Mutating a nanobody against a cellulose binding domain-containing protein

The target is a cellulose binding domain-containing protein from Micromonosporaceae, possibly one domain of it.

Target sequence: MEQRVRRGVRAHQPGSTAVTSWVVEFDLPAGSRVSSSWSSVRTQTGQHYRFTNATYNGDIAPGASEAFGFNVAGTGTPVNCTVNGRPC

Starting nanobody, numbered sequentially rather than by an antibody scheme: QVQLQESGGGLVQAGGSLRLSCAASGSTSSIFEMGWYRQAPGKEREFVAGIKSDGNTNYADSVKGRFTISRDNDTVYLQMNSLKPEDTAVYYCAAWPLDPVNPNLLPMYWGQGTQVTVSS

Predicted structure:
């Protein structure tokens, strides 16, 4: 039976400027994969995952956050995570 | 660490209303966001509505003006008005707690789901 782990990433917008979109990227260790995801649009190249905002959660006010979630099949934890180019 | 208990689902005629509730318990001292997702047979789970600890709300376009999310401490409600057959789905409560050690890579919690069936 393959282990599945629910995870989420909070896309936090620091500073005084709002954004109207966000991109989260991360890698998973070999042997793990994203099996499902929500509140985002997922694309993948090998073990690299890119999540962009859904139609309803792209606007982030200064100091605010949005979030999305996913299930990981396997025991790996995301590494090299960025939100709009900034480390998670 | 967080348990979610949904209630309020059922069978309703098109044009009718239902109110869903979800109570969170366990280590709930800092929940960033609570919300509702739904999943119809053969489809992926989709966002319905969410409410953050600061009161900010988001709605899927398909439910705006018909559904209202509200929150009282660690209980979230979804008032669903003017229901349509396409709203038929299992509705899942979800919660995003803050993790003081890793605030940006948080575990997400789901309830077991409550069925909403809208007949024409």
């Amino acid at each position: 039976m393959e282990q599945r782990v629910r995870r989420g990433v909070r896309a936090h917008q620091p500073g005084s400027t709002a954004v109207t979109s966000w991109v989260v990227e991360f890698d998973l260790p070999a042997g793990s994969r994203v099996s499902s995801s929500w509140s985002s649009v997922r694309t993948q190249t090998g073990q690299h995952y890119r999540f962009t905002n859904a139609t309803y959660n792209g606007d982030i006010a200064p100091g605010a956050s949005e979030a999305f979630g996913f299930n990981v099949a396997g025991t790996g934890t995301p590494v090299n995570c960025t939100v709009n180019g900034r480390p998670c | 660490q967080v348990q979610l208990q949904e209630s309020g689902g059922g069978l309703v005629q098109a044009g009718g209303s239902l109110r869903l509730s979800c109570a969170a318990s366990g280590s709930t001292s800092s929940i960033f966001e609570m919300g509702w997702y739904r999943q119809a047979p053969g489809k992926e789970r989709e966002f319905v509505a969410g409410i953050k600890s600061d009161g900010n709300t988001n709605y899927a376009d398909s439910v705006k003006g018909r559904f209202t999310i509200s929150r009282d401490n660690d209980t979230v409600y979804l008032q669903m008005n003017s229901l349509k057959p396409e709203d038929t789905a299992v509705y899942y409560c979800a919660a995003w707690p803050l993790d003081p050690v890793n605030p940006n890579l948080l575990p997400m919690y789901w309830g077991q789901g409550t069925q909403v069936t809208v007949s024409s």

All structures and effects described here were predicted by computation, and none was measured.

The first trial made Trp96→Asp in the nanobody's CDR3, where the tryptophan lay against target Gly8, Ala67, Phe68 and Gly69. The mutation was computed to be unfavorable, and no reliable binding mode emerged. A small, charged carboxylate is probably a poor substitute for a broad ring on this uncharged patch.

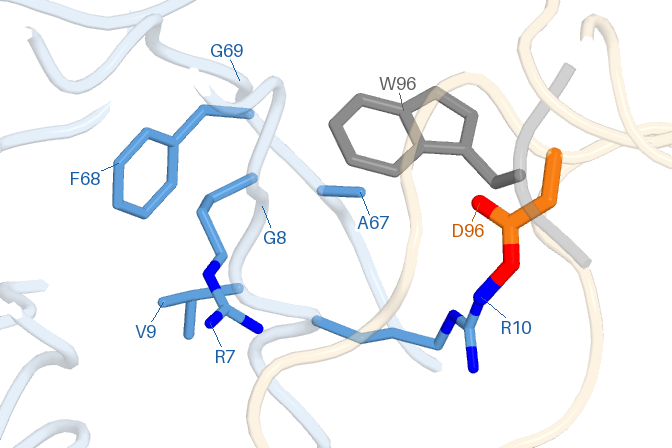
Trp96→Asp near target Gly8, Ala67, Phe68 and Gly69, with the old side chain gray, the new one orange and target residues blue. Only one of the repeated predictions is pictured each time, with dashes for its possible hydrogen bonds; the description keeps to bonds found in a majority of the models.

Trial 2 combined Pro103→Phe + Leu105→Tyr in CDR3. The proline's backbone hydrogen-bonded to target Arg10, while the leucine only grazed target Gly8, Val9, Pro78 and Cys81. The predicted effect was negative, and the nanobody could not be placed with confidence. Losing proline's rigidity may have loosened the loop, although either new ring could also have fitted badly.

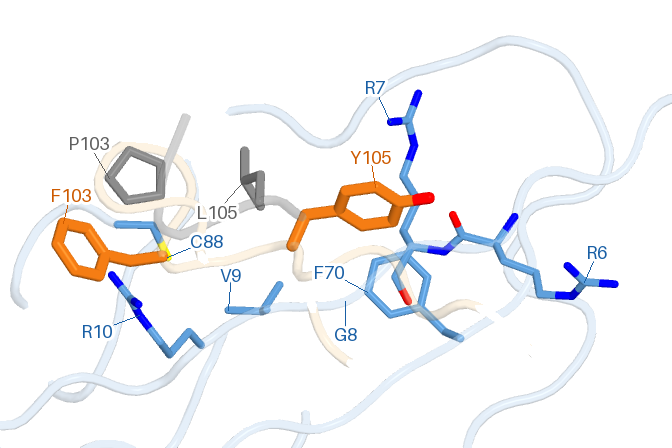
Pro103→Phe + Leu105→Tyr, overlaid on the parent's pose, near target Gly8, Val9, Arg10 and Cys88.

Trial 3 paired Trp96→Tyr + Leu106→Val. The tryptophan covered the patch around target Ala67 and Phe68, and the leucine shared a backbone hydrogen bond with target Gly8. This pair was expected to help, and it became the parent. Tyr96 still rested on Ala67 and Phe68 but added hydrogen bonds to target Trp38 and the Gly69 backbone. Val106 kept the backbone bond and also packed on Gly8. A ring with a polar tip plausibly suited the site, though valine may have contributed.

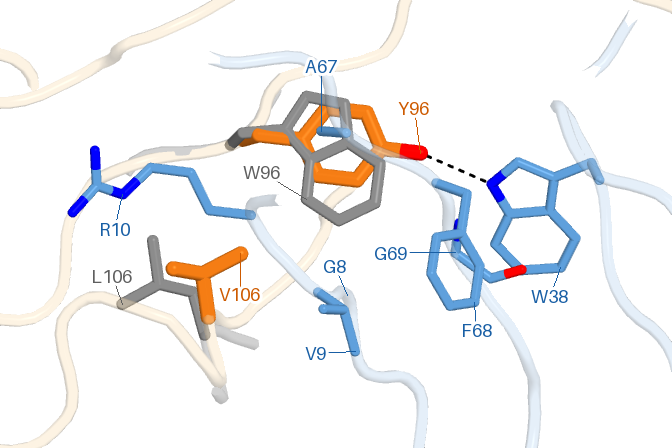
Trp96→Tyr + Leu106→Val with target Gly8, Trp38, Ala67, Phe68 and Gly69.

Next came Asn104→Glu + Val106→His. Both parent residues paired their backbones with a target strand, Asn104 at Arg10 and Val106 at Gly8. The asparagine made a further hydrogen bond to Arg10 and touched target Cys88. The computed effect was strongly unfavorable, leaving no trustworthy pose. Glutamate might seem a natural partner for arginine, but one or both larger polar side chains may have disturbed the backbone pairing.

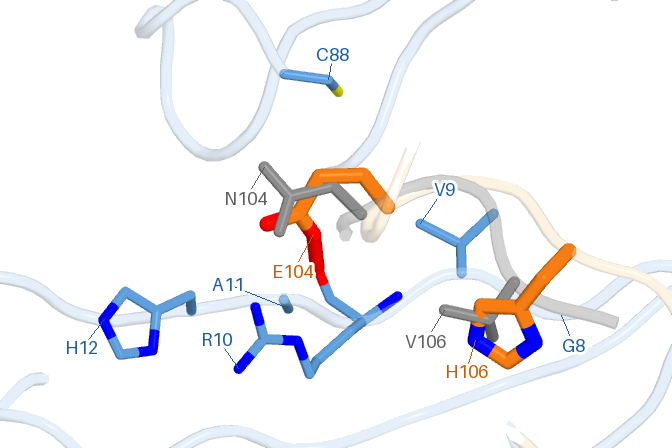
Asn104→Glu + Val106→His beside target Gly8, Val9, Arg10 and Cys88.

Trial 5 introduced Tyr96→Arg + Leu98→Ile + Pro103→Phe. The tyrosine bonded to target Trp38 and Gly69, while Leu98 and Pro103 met target Arg10 through packing and a backbone hydrogen bond, respectively. Together they were expected to hurt badly, and the complex became uncertain. Placing a positive charge near an arginine-rich target strand was one plausible cause among several.

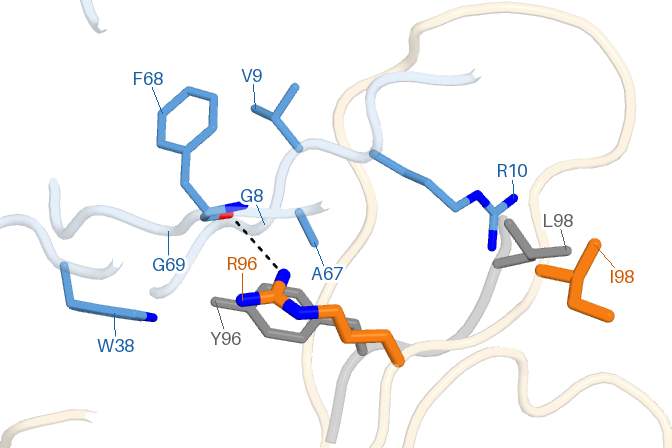
Tyr96→Arg and Leu98→Ile near target Arg10, Trp38, Ala67 and Phe68.

In trial 6, Tyr96→Gly + Pro103→Ala replaced the ring lying on target Ala67 and Phe68 and the proline bonded to target Arg10. The predicted effect was strongly negative, with no dependable docking arrangement. Glycine leaves the ring's space empty, and both substitutions make a backbone more flexible, so packing and loop shape may have suffered together.

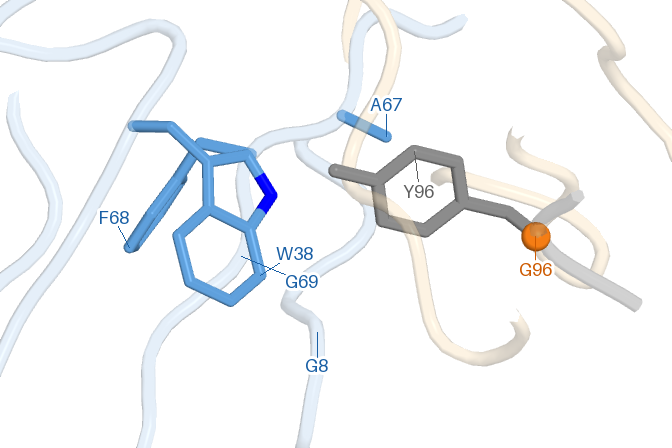
Tyr96→Gly, overlaid on the parent's pose, with target Trp38, Ala67, Phe68 and Gly69.

Trial 7 tested Asn58→Phe + Tyr96→Phe + Val106→Arg. Asn58, in CDR2, touched target Tyr56 and hydrogen-bonded to target Glu66; Tyr96 bonded to target Trp38, and Val106 sat on target Gly8. The combination was computed to be highly unfavorable, and its placement was unresolved. Neither phenylalanine could supply the old side-chain hydrogen bonds, and the arginine may have been repelled by target Arg10.

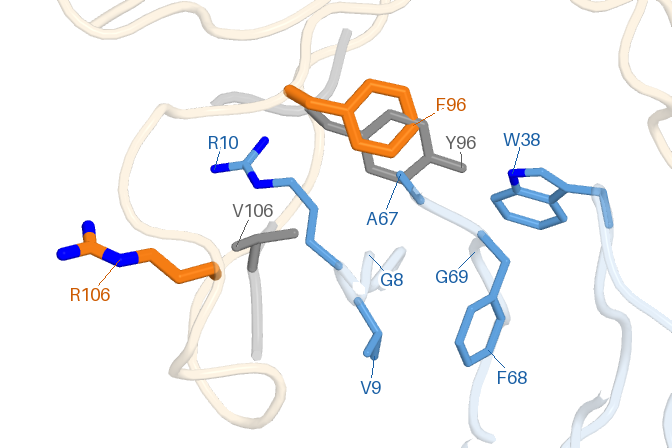
Tyr96→Phe and Val106→Arg near target Gly8, Arg10, Trp38 and Ala67.

Trial 8 made the single mutation Met108→Val, at a CDR3 position that leaned on target Arg6 and Trp38. It was expected to help greatly and was carried forward. Valine retained only the Trp38 contact. Elsewhere, nanobody Leu105 settled on target Pro78, Asn104 exchanged a hydrogen bond to target Arg10 for one to that residue's backbone, and Tyr96 lost its bond to target Gly69. These shifts do not clearly explain so large a gain, but a compact, branched side chain may have seated the loop better than flexible methionine.

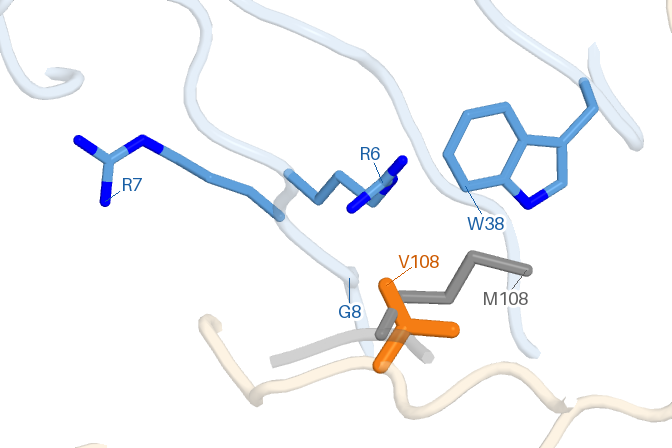
Met108→Val with target Arg6, Arg7, Gly8 and Trp38.

Trial 9 brought together Asn56→Gly + Leu105→Phe + Val106→Leu. The CDR2 asparagine had no consistent target contact, Leu105 touched target Pro78, and Val106 paired with target Gly8. The predicted effect was sharply negative. Phe105 reached target Val9, Phe26, Phe70, Pro78 and Cys81, and new backbone bonds formed along target Arg6 to Gly8. However, nanobody Pro103 and Asn104 lost their backbone bonds to target Arg10, and Lys52 lost its packing on target Glu66. The loop apparently shifted along the strand, at a cost the extra burial did not repay.

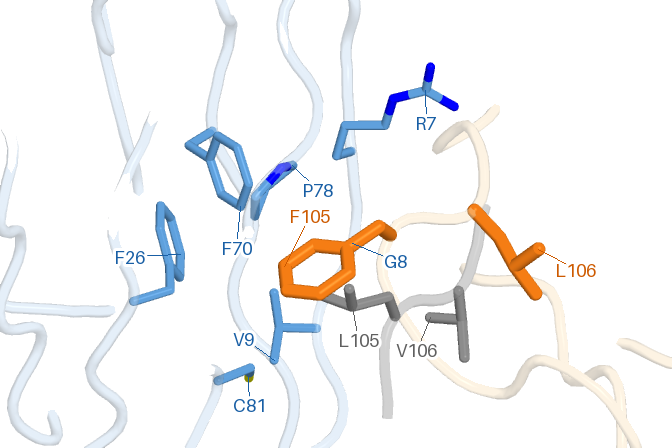
Leu105→Phe and Val106→Leu among target Arg7, Gly8, Val9, Phe26, Phe70 and Pro78.

Lys52→Arg + Asn102→Lys followed in trial 10. The CDR2 lysine packed against target Glu66 and formed a salt bridge with it, whereas the CDR3 asparagine had no lasting contact. This pair was expected to hurt severely, and no convincing complex was obtained. Arginine preserves charge but may not have matched lysine's geometry; alternatively, the added charge at 102 may have been unwelcome near target Arg10.

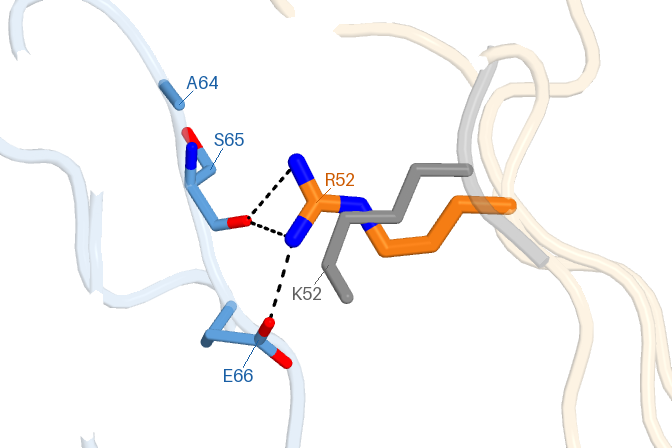
Lys52→Arg beside target Ala64, Ser65 and Glu66.

Trial 11 made Tyr96→Phe alone. In this parent, the tyrosine packed on target Gly8 and Ala67 and hydrogen-bonded to target Trp38. The change was computed to be very unfavorable. Phenylalanine kept the packing but lost the Trp38 bond, and nanobody Asn104 lost a bond to the target Arg10 backbone. Since only a hydroxyl was removed, that group probably helped anchor the loop.

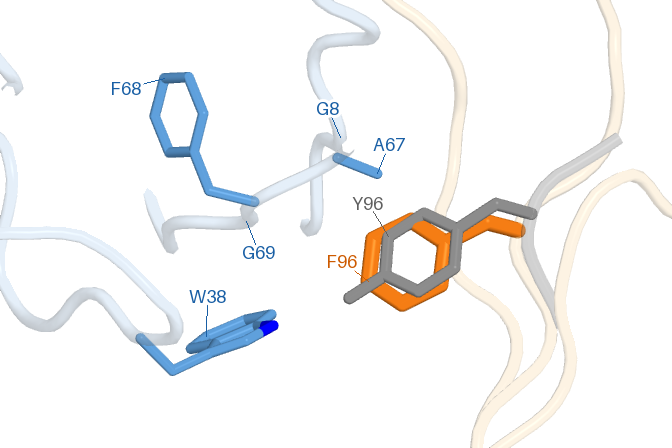
Tyr96→Phe with target Gly8, Trp38, Ala67 and Phe68.

Trial 12 used Leu98→Tyr + Leu105→Phe + Val106→Leu, at positions touching target Arg10, Pro78 and Gly8, respectively. The predicted effect was negative. Tyr98 still lay against Arg10, and Phe105 again reached target Phe26 and Phe70. As in trial 9, backbone bonds appeared toward target Arg6 while those from nanobody Pro103 and Asn104 to Arg10 disappeared; Asn104 also left target Cys88. The same slippage probably outweighed the new packing.

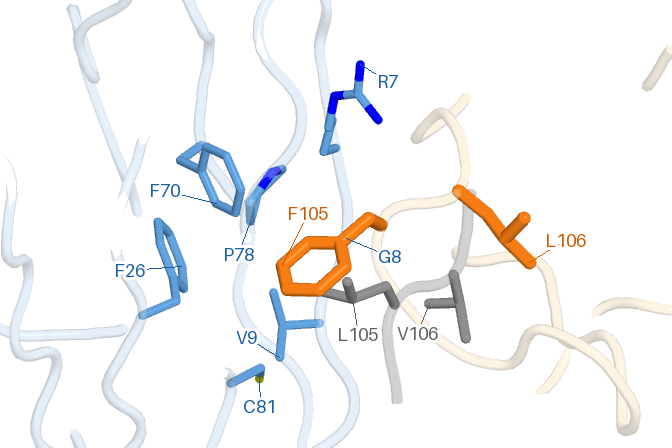
Leu105→Phe and Val106→Leu near target Arg7, Gly8, Phe26, Phe70 and Cys81.

Trial 13 comprised Tyr59→His + Pro103→Val + Asn104→Pro. The CDR2 tyrosine only brushed target Tyr56, while the other two residues hydrogen-bonded to target Arg10. The set was expected to hurt considerably. His59 remained peripheral, Val103 made no steady contact, Pro104 kept only the packing on target Cys88, and nanobody Val106 stopped packing on target Gly8. Proline has no backbone NH to donate, which likely helped break the strand pairing.

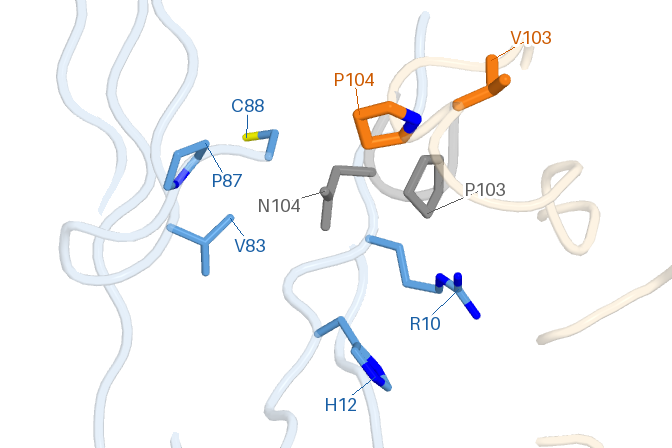
Pro103→Val and Asn104→Pro near target Arg10, His12, Pro87 and Cys88.

In trial 14, Leu98→Pro + Leu105→Phe + Val106→Leu altered the residues resting on target Arg10, Pro78 and Gly8. The computed result was strongly unfavorable. Phe105 packed on target Val9, Pro78 and Cys81, and Leu106 on Gly8 and Arg10, without the earlier slippage. Pro98 no longer touched the target, and nanobody Asn104 lost one bond to the Arg10 backbone. Proline may have strained the loop, as the contacts alone explain little of the drop.

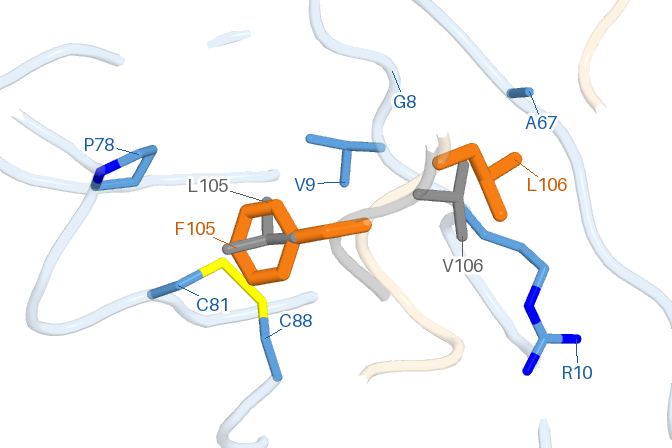
Leu105→Phe and Val106→Leu with target Gly8, Val9, Arg10, Pro78 and Cys81.

Trial 15 tried Asn104→Lys + Val106→Ile at the positions paired with target Arg10 and Gly8. The predicted effect was heavily negative. Both backbone pairings survived, and isoleucine reproduced valine's contacts. Lys104 still touched target Cys88 but traded asparagine's additional bond to the Arg10 backbone for one to the target Pro87 backbone. Its length or its positive charge near Arg10 might have been responsible, though the contacts did not settle this.

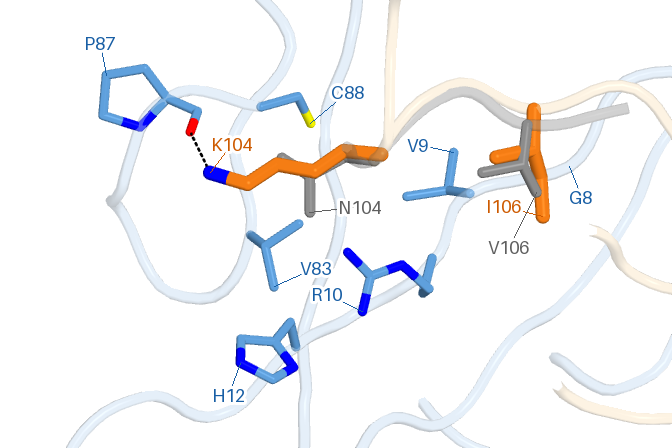
Asn104→Lys + Val106→Ile near target Gly8, Arg10, Pro87 and Cys88.

Trial 16 combined Leu105→Phe + Val106→Leu + Pro107→Gly. Leu105 lay on target Pro78, Val106 paired with target Gly8, and Pro107 made only glancing contact with Gly8. The combination was computed to be highly favorable and became the parent. Phe105 packed on target Val9, Pro78, Cys81 and Cys88, while Leu106 kept its backbone bond and spread across target Gly8, Val9, Arg10 and Ala67.

Gly107 had no steady contact. Nanobody Tyr96 and Leu98 lost their packing on Ala67 and Arg10, respectively, and nanobody Glu33 no longer sat close to the like-charged target Glu66. The same Phe105 and Leu106 had appeared in three unfavorable variants, so glycine perhaps freed the loop to seat them while preserving the Arg10 bonds. It was never tested alone.

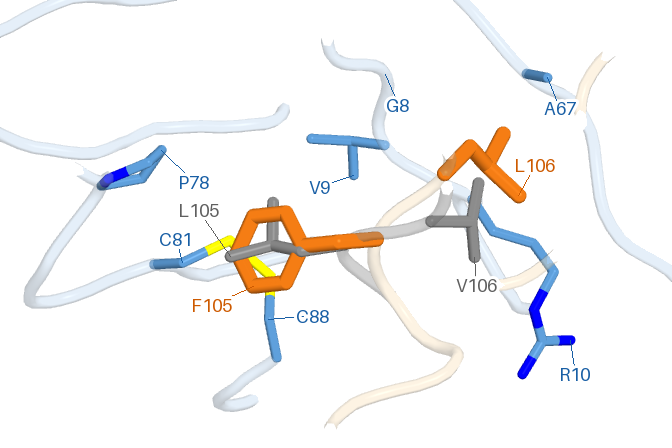
Leu105→Phe and Val106→Leu against target Val9, Arg10, Ala67, Pro78, Cys81 and Cys88.

Trial 17 made Phe32→Thr + Tyr96→Lys + Asn104→Thr. The CDR1 phenylalanine covered target Arg10, Ser65 and Ala67, Tyr96 bonded to target Trp38, and Asn104 engaged target Arg10 and Cys88. These mutations were expected to hurt greatly, and no credible pose remained. Removing two aromatic rings while altering a strand-pairing residue probably weakened several supports at once.

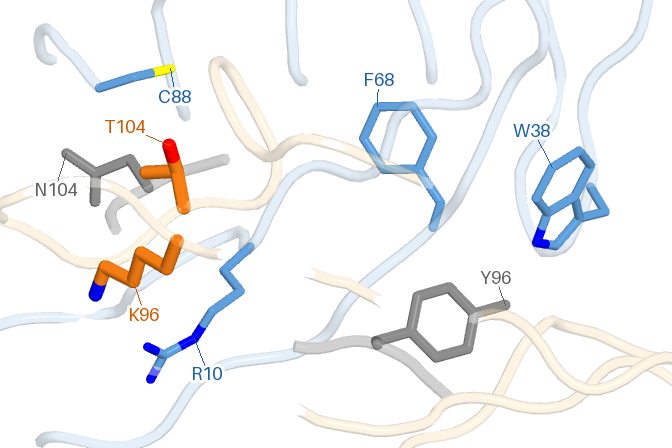
Tyr96→Lys and Asn104→Thr near target Arg10, Trp38, Phe68 and Cys88.

The best design overall came from trial 16, with a confidently modelled interface and a large predicted improvement over the start. It carried Trp96→Tyr + Leu105→Phe + Pro107→Gly + Met108→Val, position 106 having returned to leucine.

Final sequence: QVQLQESGGGLVQAGGSLRLSCAASGSTSSIFEMGWYRQAPGKEREFVAGIKSDGNTNYADSVKGRFTISRDNDTVYLQMNSLKPEDTAVYYCAAYPLDPVNPNFLGVYWGQGTQVTVSS

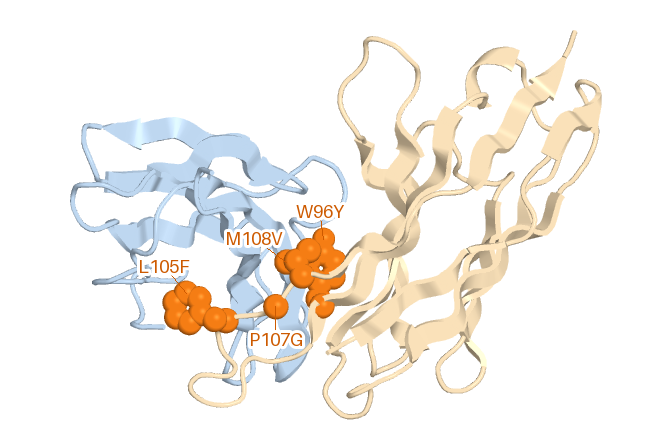
The whole final complex, with the target pale blue, the nanobody pale orange and side chains that differ from the start as orange spheres.

For this target, the predictions favored a CDR3 running along the strand from Gly8 to Arg10, held by backbone bonds from nanobody Pro103, Asn104 and Leu106. Around target Trp38, they favored a hydroxyl-bearing ring at nanobody position 96 and compact valine at 108, the two choices supported by single mutations. Phenylalanine at 105, against target Val9, Pro78, Cys81 and Cys88, and leucine at 106 were favored together only when accompanied by glycine at 107.

The best model also retained nanobody Phe32 on target Arg10, Ser65 and Ala67, and nanobody Lys52 and Asn58 as polar partners for target Glu66. Framework Tyr37 and Trp110 packed on target Trp38, and Phe47 on target Tyr56. The predictions disfavored variants that removed the Tyr96 hydroxyl, put charges at 96, 104 or 106, replaced Pro103, or introduced proline at 98 or 104, although most of these changes were tested only in combination. Extra hydrophobic contact was not favored when it came at the expense of the backbone bonds to target Arg10.